The target is an ArnR1-like winged helix-turn-helix domain-containing protein.

Target sequence: MVLVKHYRSRIRIYFEILETIRLEGRAPPTHILYRANLSHERLQRYLAELKQVGAIEELVEDGRRWYRLTAKGANLLAALRRVIEFMEALGLPC

Starting antibody Fv, numbered sequentially along each chain: VH: QVHLVQSGAEVKKPGASVKVSCKASGYNSTRVLFHWVRQAPGQRLEWMGWIDPETGLTRYSQKFQDRVTITRDTSASTAYMELSSLRSEDTAVYYCALRDFGGSSGSTWIWGQGTMVTVSS VL: DIVMTQSPDSLAVSLGERATINCKSSQNLYKRILKVNQLAWYQQKPGQPPKLLFYWASIRVSGVPDRFSGSGSGTDFTLTISSLQAEDVAVYYCHQSYSALNTFGGGTKVEIK

Predicted starting complex, target first:
């Protein structure tokens, strides 16, 4: 029997990262790591992707890094929420 | 703004079938589901099923799955509900409702005016 | 199927008094990803289709008066009318869309005492 390891979808992970940042207004990477339940390596990859596409921006204040949503990021988050709700209504797993 | 218009009232004999239509206008999203809900006089709302108009995928209540068929005509923006082997207890108002997932917040529900179906000998 | 149980079946309340309607689901309606409860409240007056009052248990639809509030989570939900008005006489339904197979509660008829 082949063991199938179930991972969260990329859509779900992007949603969880963006939602964490939205709820806090701006979030340090340690809060995102904890709230999104990711390894440090995976978090850095997702944050880089989201920054590259312009969904989040990095702020440096007092030597500490913070992330906040851009307008594009807020729009992306809203779209992800609608898609996830529709998928769940259809009975599809996320 | 989405608007749903259902076909007119019907009188049927036991054993016949009825097909109710629901025409939608004004929706601009492919992420919608058409639902059918009925209500016998003085009774609770009963969910019957939904159709995804884009794919034709359906889900039915266990109570109705043997007698209900929900279809659509994508070119006419219309969903249909057909209930077969009618009994007197199928006398009810049949509602269509559209669940729209394309809004700016959580999904919204828009209801048709209802179609009275009377089953009598 | 998720069973939705409303209580009471009917409720008579004096004008200006509080009306409380309970809804219990046989399963947890909390969606872990979206962090919302997939429960809606409807108001239905005679001869009319249902009118949506709340979605996600507690989010008021635009135009619904402030005297209405929705609360609860998981399996236990409440619709409250803080000060009953004459136009609030109706039957109220809870509705779960957590499952692809939807269900409604049995309804609660609210009347003026």
């Amino acid at each position: 029997m082949v063991l199938v390891k179930h991972y969260r979808s990329r859509i779900r992970i992007y949603f969880e990262i963006l939602e964490t940042i939205r709820l806090e207004g701006r979030a340090p990477p340690t809060h995102i790591l904890y709230r999104a339940n990711l390894s440090h390596e995976r978090l850095q990859r997702y944050l880089a992707e989201l920054k590259q596409v312009g969904a989040i921006e990095e702020l440096v204040e007092d030597g500490r890094r913070w992330y906040r949503l851009t307008a594009k990021g807020a729009n992306l988050l809203a779209a992800l929420r609608r898609v996830i709700e529709f998928m769940e209504a259809l009975g599809l797993p996320c | 703004q989405v608007h749903l218009v259902q076909s007119g009232a019907e009188v049927k004999k036991p054993g016949a079938s009825v097909k109710v239509s629901c025409k939608a206008s004004g929706y601009n999203s492919t992420r919608v589901l058409f639902h059918w809900v009925r209500q016998a006089p003085g009774q609770r709302l009963e969910w019957m099923g939904w159709i995804d108009p884009e794919t034709g995928l359906t889900r039915y209540s266990q109570k109705f799955q043997d007698r209900v068929t929900i279809t659509r005509d994508t070119s006419a923006s219309t969903a249909y509900m057909e209930l077969s082997s009618l009994r007197s207890e199928d006398t009810a108002v049949y509602y269509c409702a559209l669940r729209d997932f394309g809004g700016s917040s959580g999904s919204t529900w828009i209801w048709g005016q209802g179609t009275m179906v009377t089953v009598s000998s | 199927d998720i069973v939705m149980t409303q209580s009471p079946d009917s409720l008579a309340v004096s004008l200006g008094e509080r009306a409380t309607i309970n809804c219990k689901s046989s399963q947890n309606l909390y969606k872990r990803i979206l962090k919302v409860n997939q429960l809606a409240w409807y108001q239905q007056k005679p001869g009319q289709p249902p009118k949506l009052l709340f979605y996600w248990a507690s989010i008021r639809v635009s135009g619904v008066p402030d005297r209405f509030s929705g609360s609860g989570s998981g399996t236990d939900f409440t619709l409250t009318i803080s000060s009953l008005q004459a136009e609030d006489v109706a039957v109220y339904y809870c509705h779960q869309s957590y499952s692809a197979l939807n269900t409604f509660g049995g309804g609660t008829k609210v009347e003026i005492k």

All structures and binding outcomes here come from computation, with no experimental measurement behind them.

The first candidate put tyrosine in place of VL Leu34 and was predicted to impair binding severely. The leucine had lain against the target's Phe15, Arg81, Ile84 and Glu85, whereas the tyrosine version could not be docked reliably. That spot was probably too tight for a phenol ring.

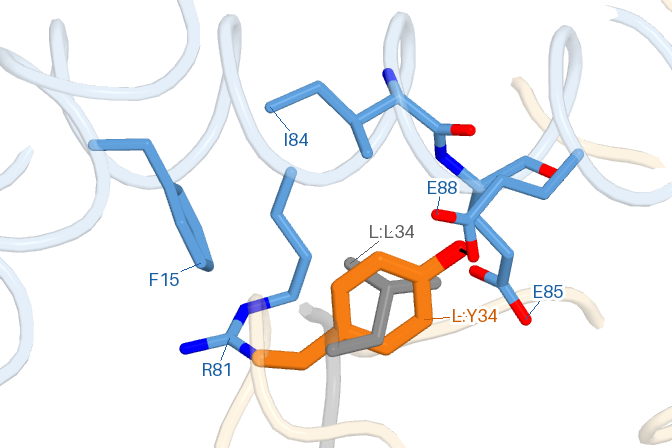
Tyrosine (orange) in place of VL Leu34 (gray), with target Phe15, Arg81, Ile84, Glu85 and Glu88 (blue). In every panel, a dashed line is a polar contact in that particular model; a bond that most other predictions lack is treated as absent in the text.

Leucine in place of VH Trp50, arginine in place of VH Ser107 and tyrosine in place of VL Lys31 together brought a large predicted loss of binding. The original residues had, respectively, covered target Leu90, hydrogen-bonded to Glu85 and rested against Glu88. No dependable complex emerged, and the blame could not be divided.

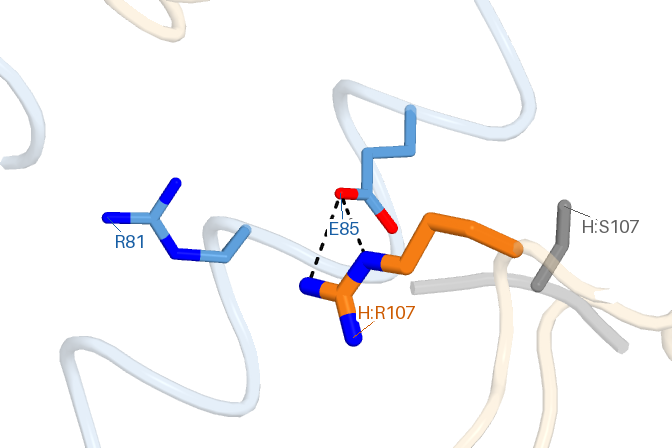
Arginine in place of VH Ser107, with target Arg81 and Glu85.

Another candidate combined leucine in place of VH Phe101, phenylalanine in place of VH Gly102 and valine in place of VL Trp56. Predicted binding was badly impaired, and the binding mode became uncertain. Phe101 had spanned target Glu85, Phe86 and Ala89, Gly102 had grazed Arg82, and Trp56 had contacted Arg81 and hydrogen-bonded to Glu85. Lost packing or a stiffer CDR-H3 could have been responsible.

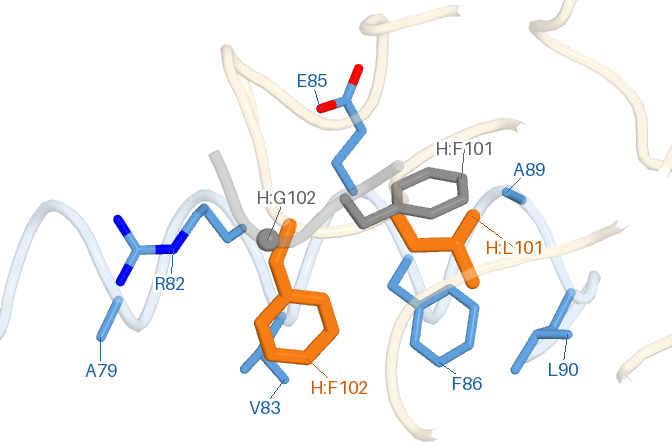
Leucine and phenylalanine in place of VH Phe101 and Gly102, overlaid on the earlier pose, with target Arg82, Glu85, Phe86 and Ala89.

Leucine in place of VH Arg31, valine in place of VH Glu54 and lysine in place of VL Arg32 were jointly predicted to improve binding. Arg31 had touched target Phe86 while holding its positive charge near Arg82; leucine kept the contact without the repulsion. That seemed the likeliest benefit, since the other two positions had no consistent target contact, but no change was isolated. Although VH Ser107 lost its side-chain hydrogen bond to Glu85, this became the working design.

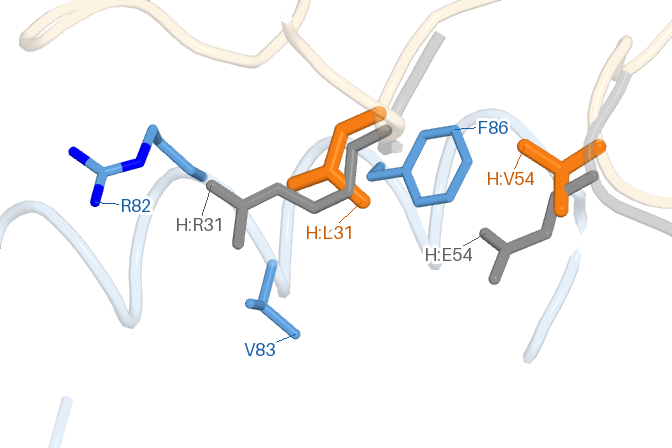
Leucine and valine in place of VH Arg31 and Glu54, with target Arg82, Val83 and Phe86.

With leucine in place of VL Gln38, binding was predicted to weaken. The amide had hydrogen-bonded to target Glu85, which leucine cannot do. VL Lys35 picked up target Glu19, but VH Arg99 lost its salt bridge to Glu85 and VL Leu34 slipped off Phe15 and Arg81, suggesting that the glutamine helped seat its neighbors.

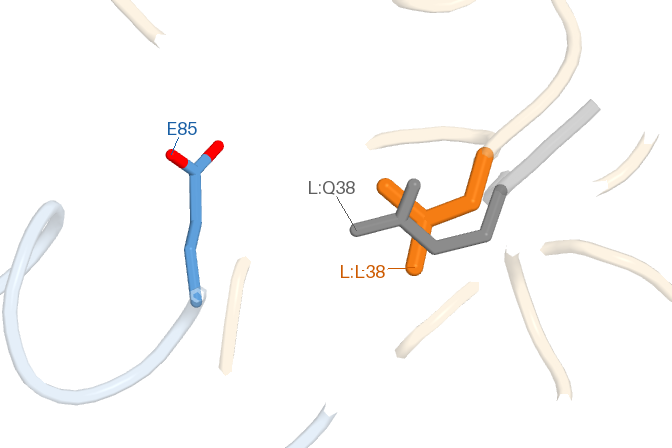
Leucine in place of VL Gln38, with target Glu85.

Leucine in place of VH Ser107 also impaired predicted binding. A backbone hydrogen bond to target Glu85 gave way to simple packing, presumably a poor exchange beside a carboxylate that needs polar partners.

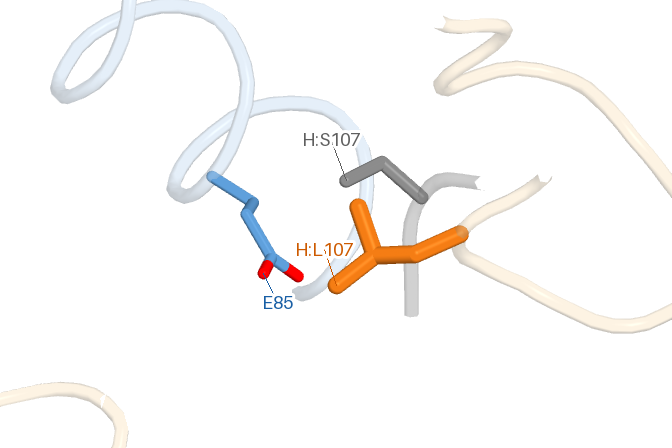
Leucine in place of VH Ser107, with target Glu85.

Asparagine in place of VH Asp52 was predicted to improve binding and joined the working design. The aspartate had skimmed target Phe86 and Leu90, the asparagine skimmed only Phe86, and VL Trp56 lost touch with Arg81. These contacts did not explain the gain, though a neutral amide may be cheaper to desolvate beside a hydrophobic patch.

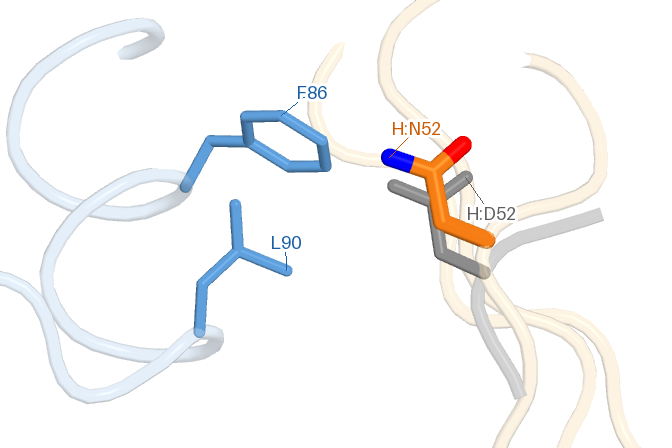
Asparagine in place of VH Asp52, with target Phe86 and Leu90.

Aspartate in place of VH Leu33 caused a steep fall in predicted binding. The leucine had nestled against target Phe86 and Leu90, and the new complex could not be modelled with confidence. Trading hydrophobic contact for a buried charge was the probable cost.

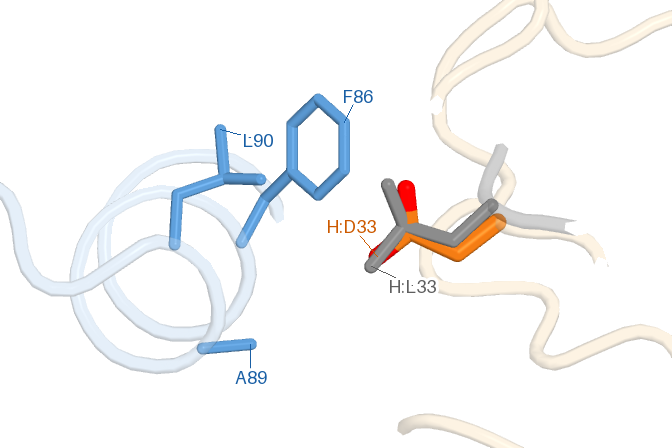
Aspartate in place of VH Leu33, with target Phe86, Ala89 and Leu90.

Phenylalanine in place of VH Ser104 left predicted binding essentially unchanged. The serine had brushed target Arg82, while the ring reached Ala78. This contact apparently added little, and the working design kept its serine.

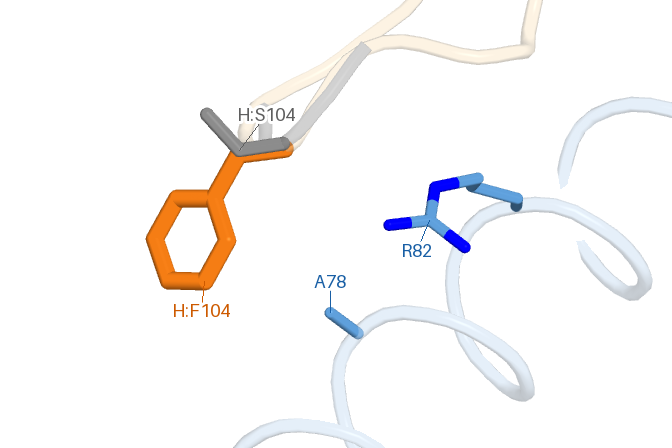
Phenylalanine in place of VH Ser104, with target Ala78 and Arg82.

Aspartate in place of VL Ile33 was predicted to impair binding. Isoleucine had fitted against target Arg12, Phe15 and Ile84; aspartate retained only Arg12 and brought its negative charge near Glu88. A new hydrogen bond from VH Arg59 to the backbone of target Leu90, and renewed contact between VL Trp56 and Arg81, evidently failed to compensate.

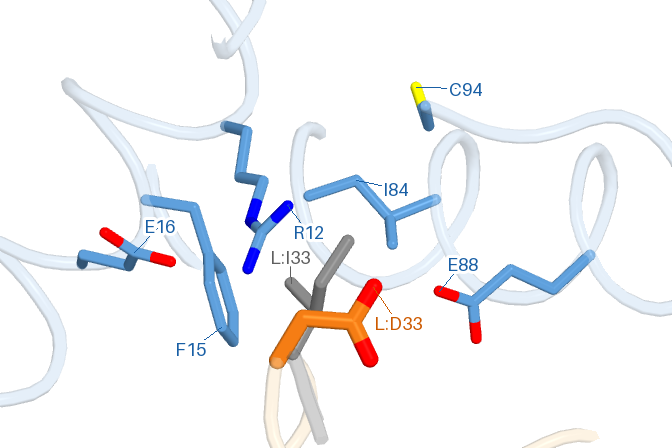
Aspartate in place of VL Ile33, with target Arg12, Phe15, Ile84 and Glu88.

With alanine in place of VH Leu31, predicted binding dropped sharply and no convincing arrangement remained. In the working design, leucine leaned on both Arg82 and Phe86 of the target. Alanine was probably too short to reach them, so avoiding a positive charge here was not enough.

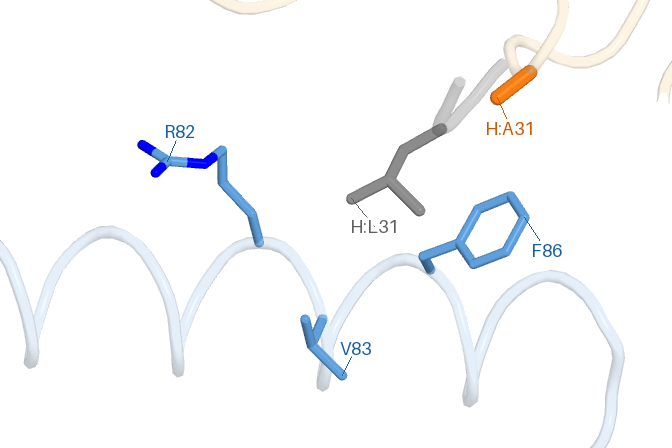
Alanine in place of VH Leu31, overlaid on the earlier pose, with target Arg82, Val83 and Phe86.

The next candidate carried phenylalanine in place of VH Leu31, tyrosine in place of VH Leu33 and methionine in place of VL Leu34, and was predicted to impair binding greatly. The VH leucines had covered target Arg82, Phe86 and Leu90, and the VL leucine Phe15, Arg81, Ile84 and Glu85. The model found no reliable fit, perhaps because two rings crowded Phe86, but no single change could be faulted.

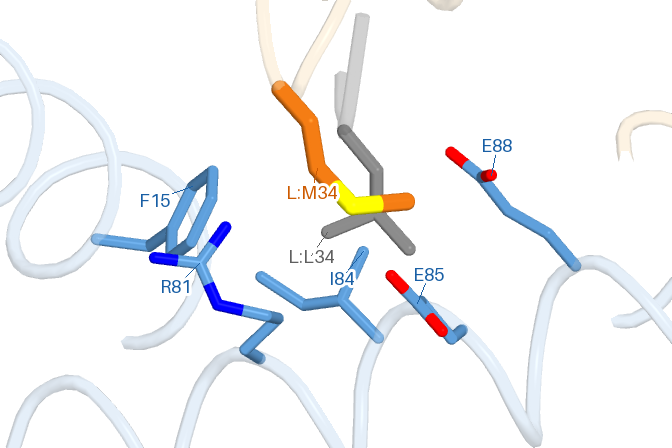
Methionine in place of VL Leu34, with target Phe15, Arg81, Ile84 and Glu85.

Methionine in place of VL Trp56 improved predicted binding and was carried into the working design. The tryptophan had pressed against target Glu85 and hydrogen-bonded to it, whereas methionine made only glancing contact. VH Ser107 meanwhile recovered its side-chain hydrogen bond to Glu85, so the slimmer residue may have let the glutamate settle better among its other partners.

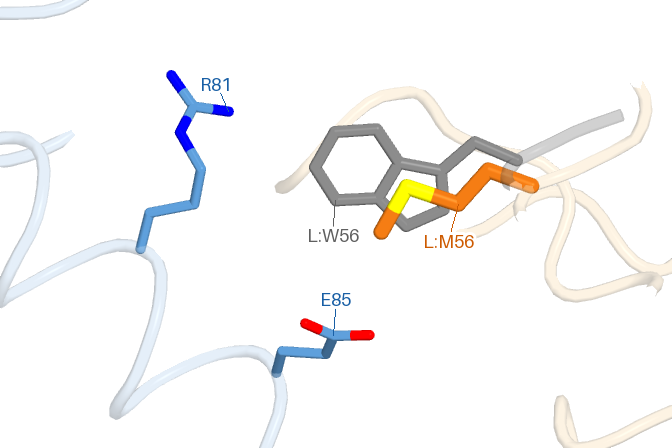
Methionine in place of VL Trp56, with target Arg81 and Glu85.

For tyrosine in place of VL Ile33, the prediction was a large impairment of binding. The ring kept target Arg12 and reached Glu16 but abandoned Phe15 and Ile84, and VL Leu34 also left Phe15. VL Lys31 gained a salt bridge to Glu88 and Leu34 a backbone hydrogen bond to Arg81. As with aspartate here, polar gains seemed unable to repay lost hydrophobic packing.

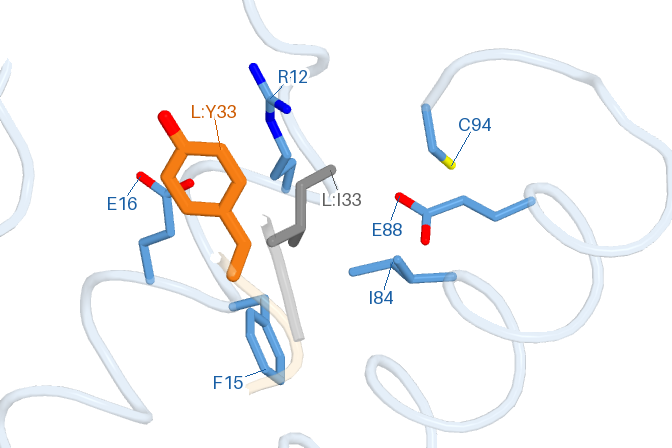
Tyrosine in place of VL Ile33, with target Arg12, Phe15, Glu16 and Ile84.

Tyrosine in place of VH Leu31, lysine in place of VH Leu57 and serine in place of VH Gly106 were together predicted to impair binding. Tyr31 held target Phe86 but not Arg82, Lys57 gave up a faint contact with Leu90, and Ser106 stayed at the fringe of Glu85. VL Lys35 moved away from the like-charged target Arg35, but VL Gln38 lost its hydrogen bond to Glu85. That loss may have mattered, though its source was unclear.

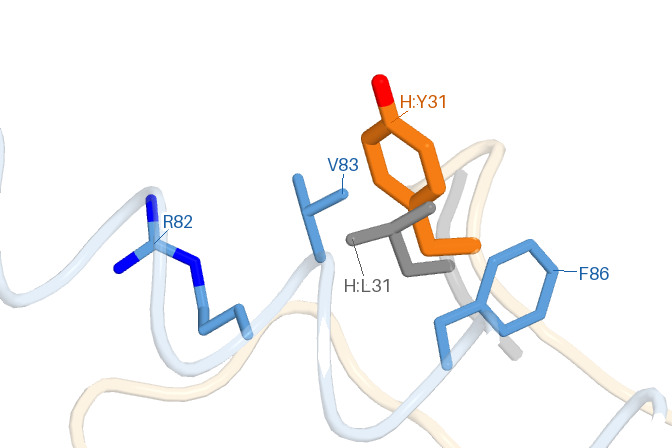
Tyrosine in place of VH Leu31, with target Arg82, Val83 and Phe86.

Glycine in place of VH Phe101 was predicted to impair binding drastically. Without the ring that had covered target Glu85, Phe86 and Ala89, the Fv had no well-defined placement. The change probably both left a cavity and loosened the loop.

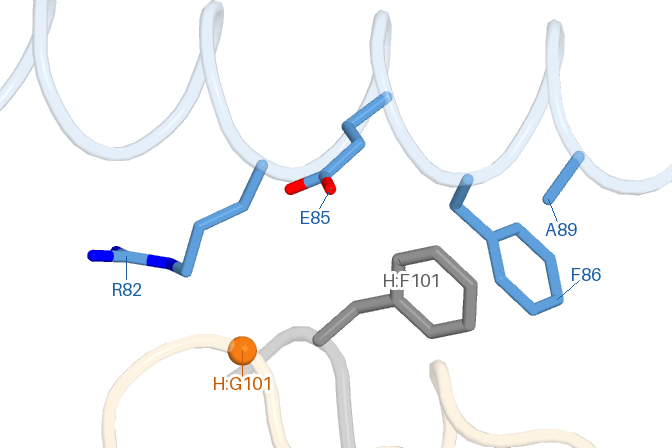
Glycine in place of VH Phe101, overlaid on the earlier pose, with target Glu85, Phe86 and Ala89.

Leucine in place of VH Phe101, this time alone, impaired predicted binding less than glycine had. It still met target Glu85 and Phe86 but fell short of Ala89, and VH Ser107 lost its backbone hydrogen bond to Glu85. Leucine appeared to fill only part of the ring's space.

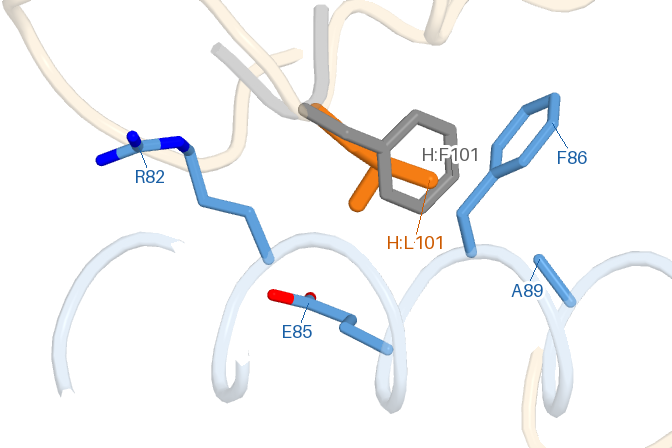
Leucine in place of VH Phe101, with target Glu85, Phe86 and Ala89.

The best design overall thus carried VH Leu31, Asn52 and Val54 with VL Lys32 and Met56. It had a confidently modelled interface and was predicted to bind far better than the starting Fv.

Final sequence: VH: QVHLVQSGAEVKKPGASVKVSCKASGYNSTLVLFHWVRQAPGQRLEWMGWINPVTGLTRYSQKFQDRVTITRDTSASTAYMELSSLRSEDTAVYYCALRDFGGSSGSTWIWGQGTMVTVSS VL: DIVMTQSPDSLAVSLGERATINCKSSQNLYKKILKVNQLAWYQQKPGQPPKLLFYMASIRVSGVPDRFSGSGSGTDFTLTISSLQAEDVAVYYCHQSYSALNTFGGGTKVEIK

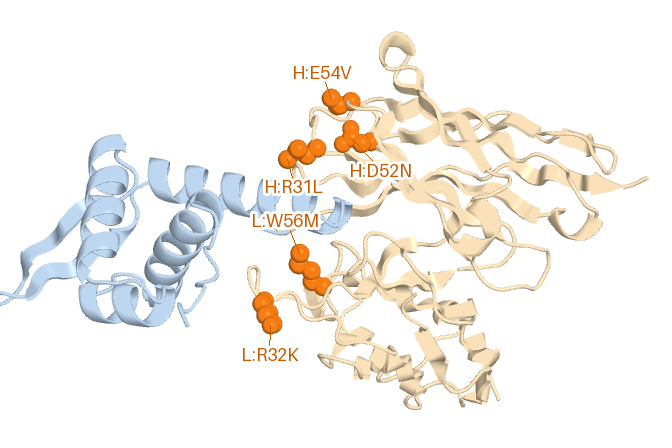
The final complex, with the target pale blue, the Fv pale orange and the side chains that differ from the start as orange spheres.

On this target, the predictions favored two hydrophobic patches flanking a well-paired glutamate. Target Phe86, Ala89 and Leu90 were covered by leucines at VH 31 and 33, a full aromatic ring at VH 101, and VH Trp50, which was never tested alone. Target Phe15 and Ile84 suited the branched aliphatic side chains of VL Ile33 and Leu34. Between the patches, target Glu85 took a salt bridge from VH Arg99 and hydrogen bonds from VH Ser107 and VL Gln38, with methionine preferred to tryptophan at VL 56.

The predictions argued against carboxylates at either patch, tyrosine at VL 33 or 34, smaller side chains at VH 31 or 101, and leucine at VH 107 or VL 38. More tentatively, they also favored keeping positive charge away from target Arg82.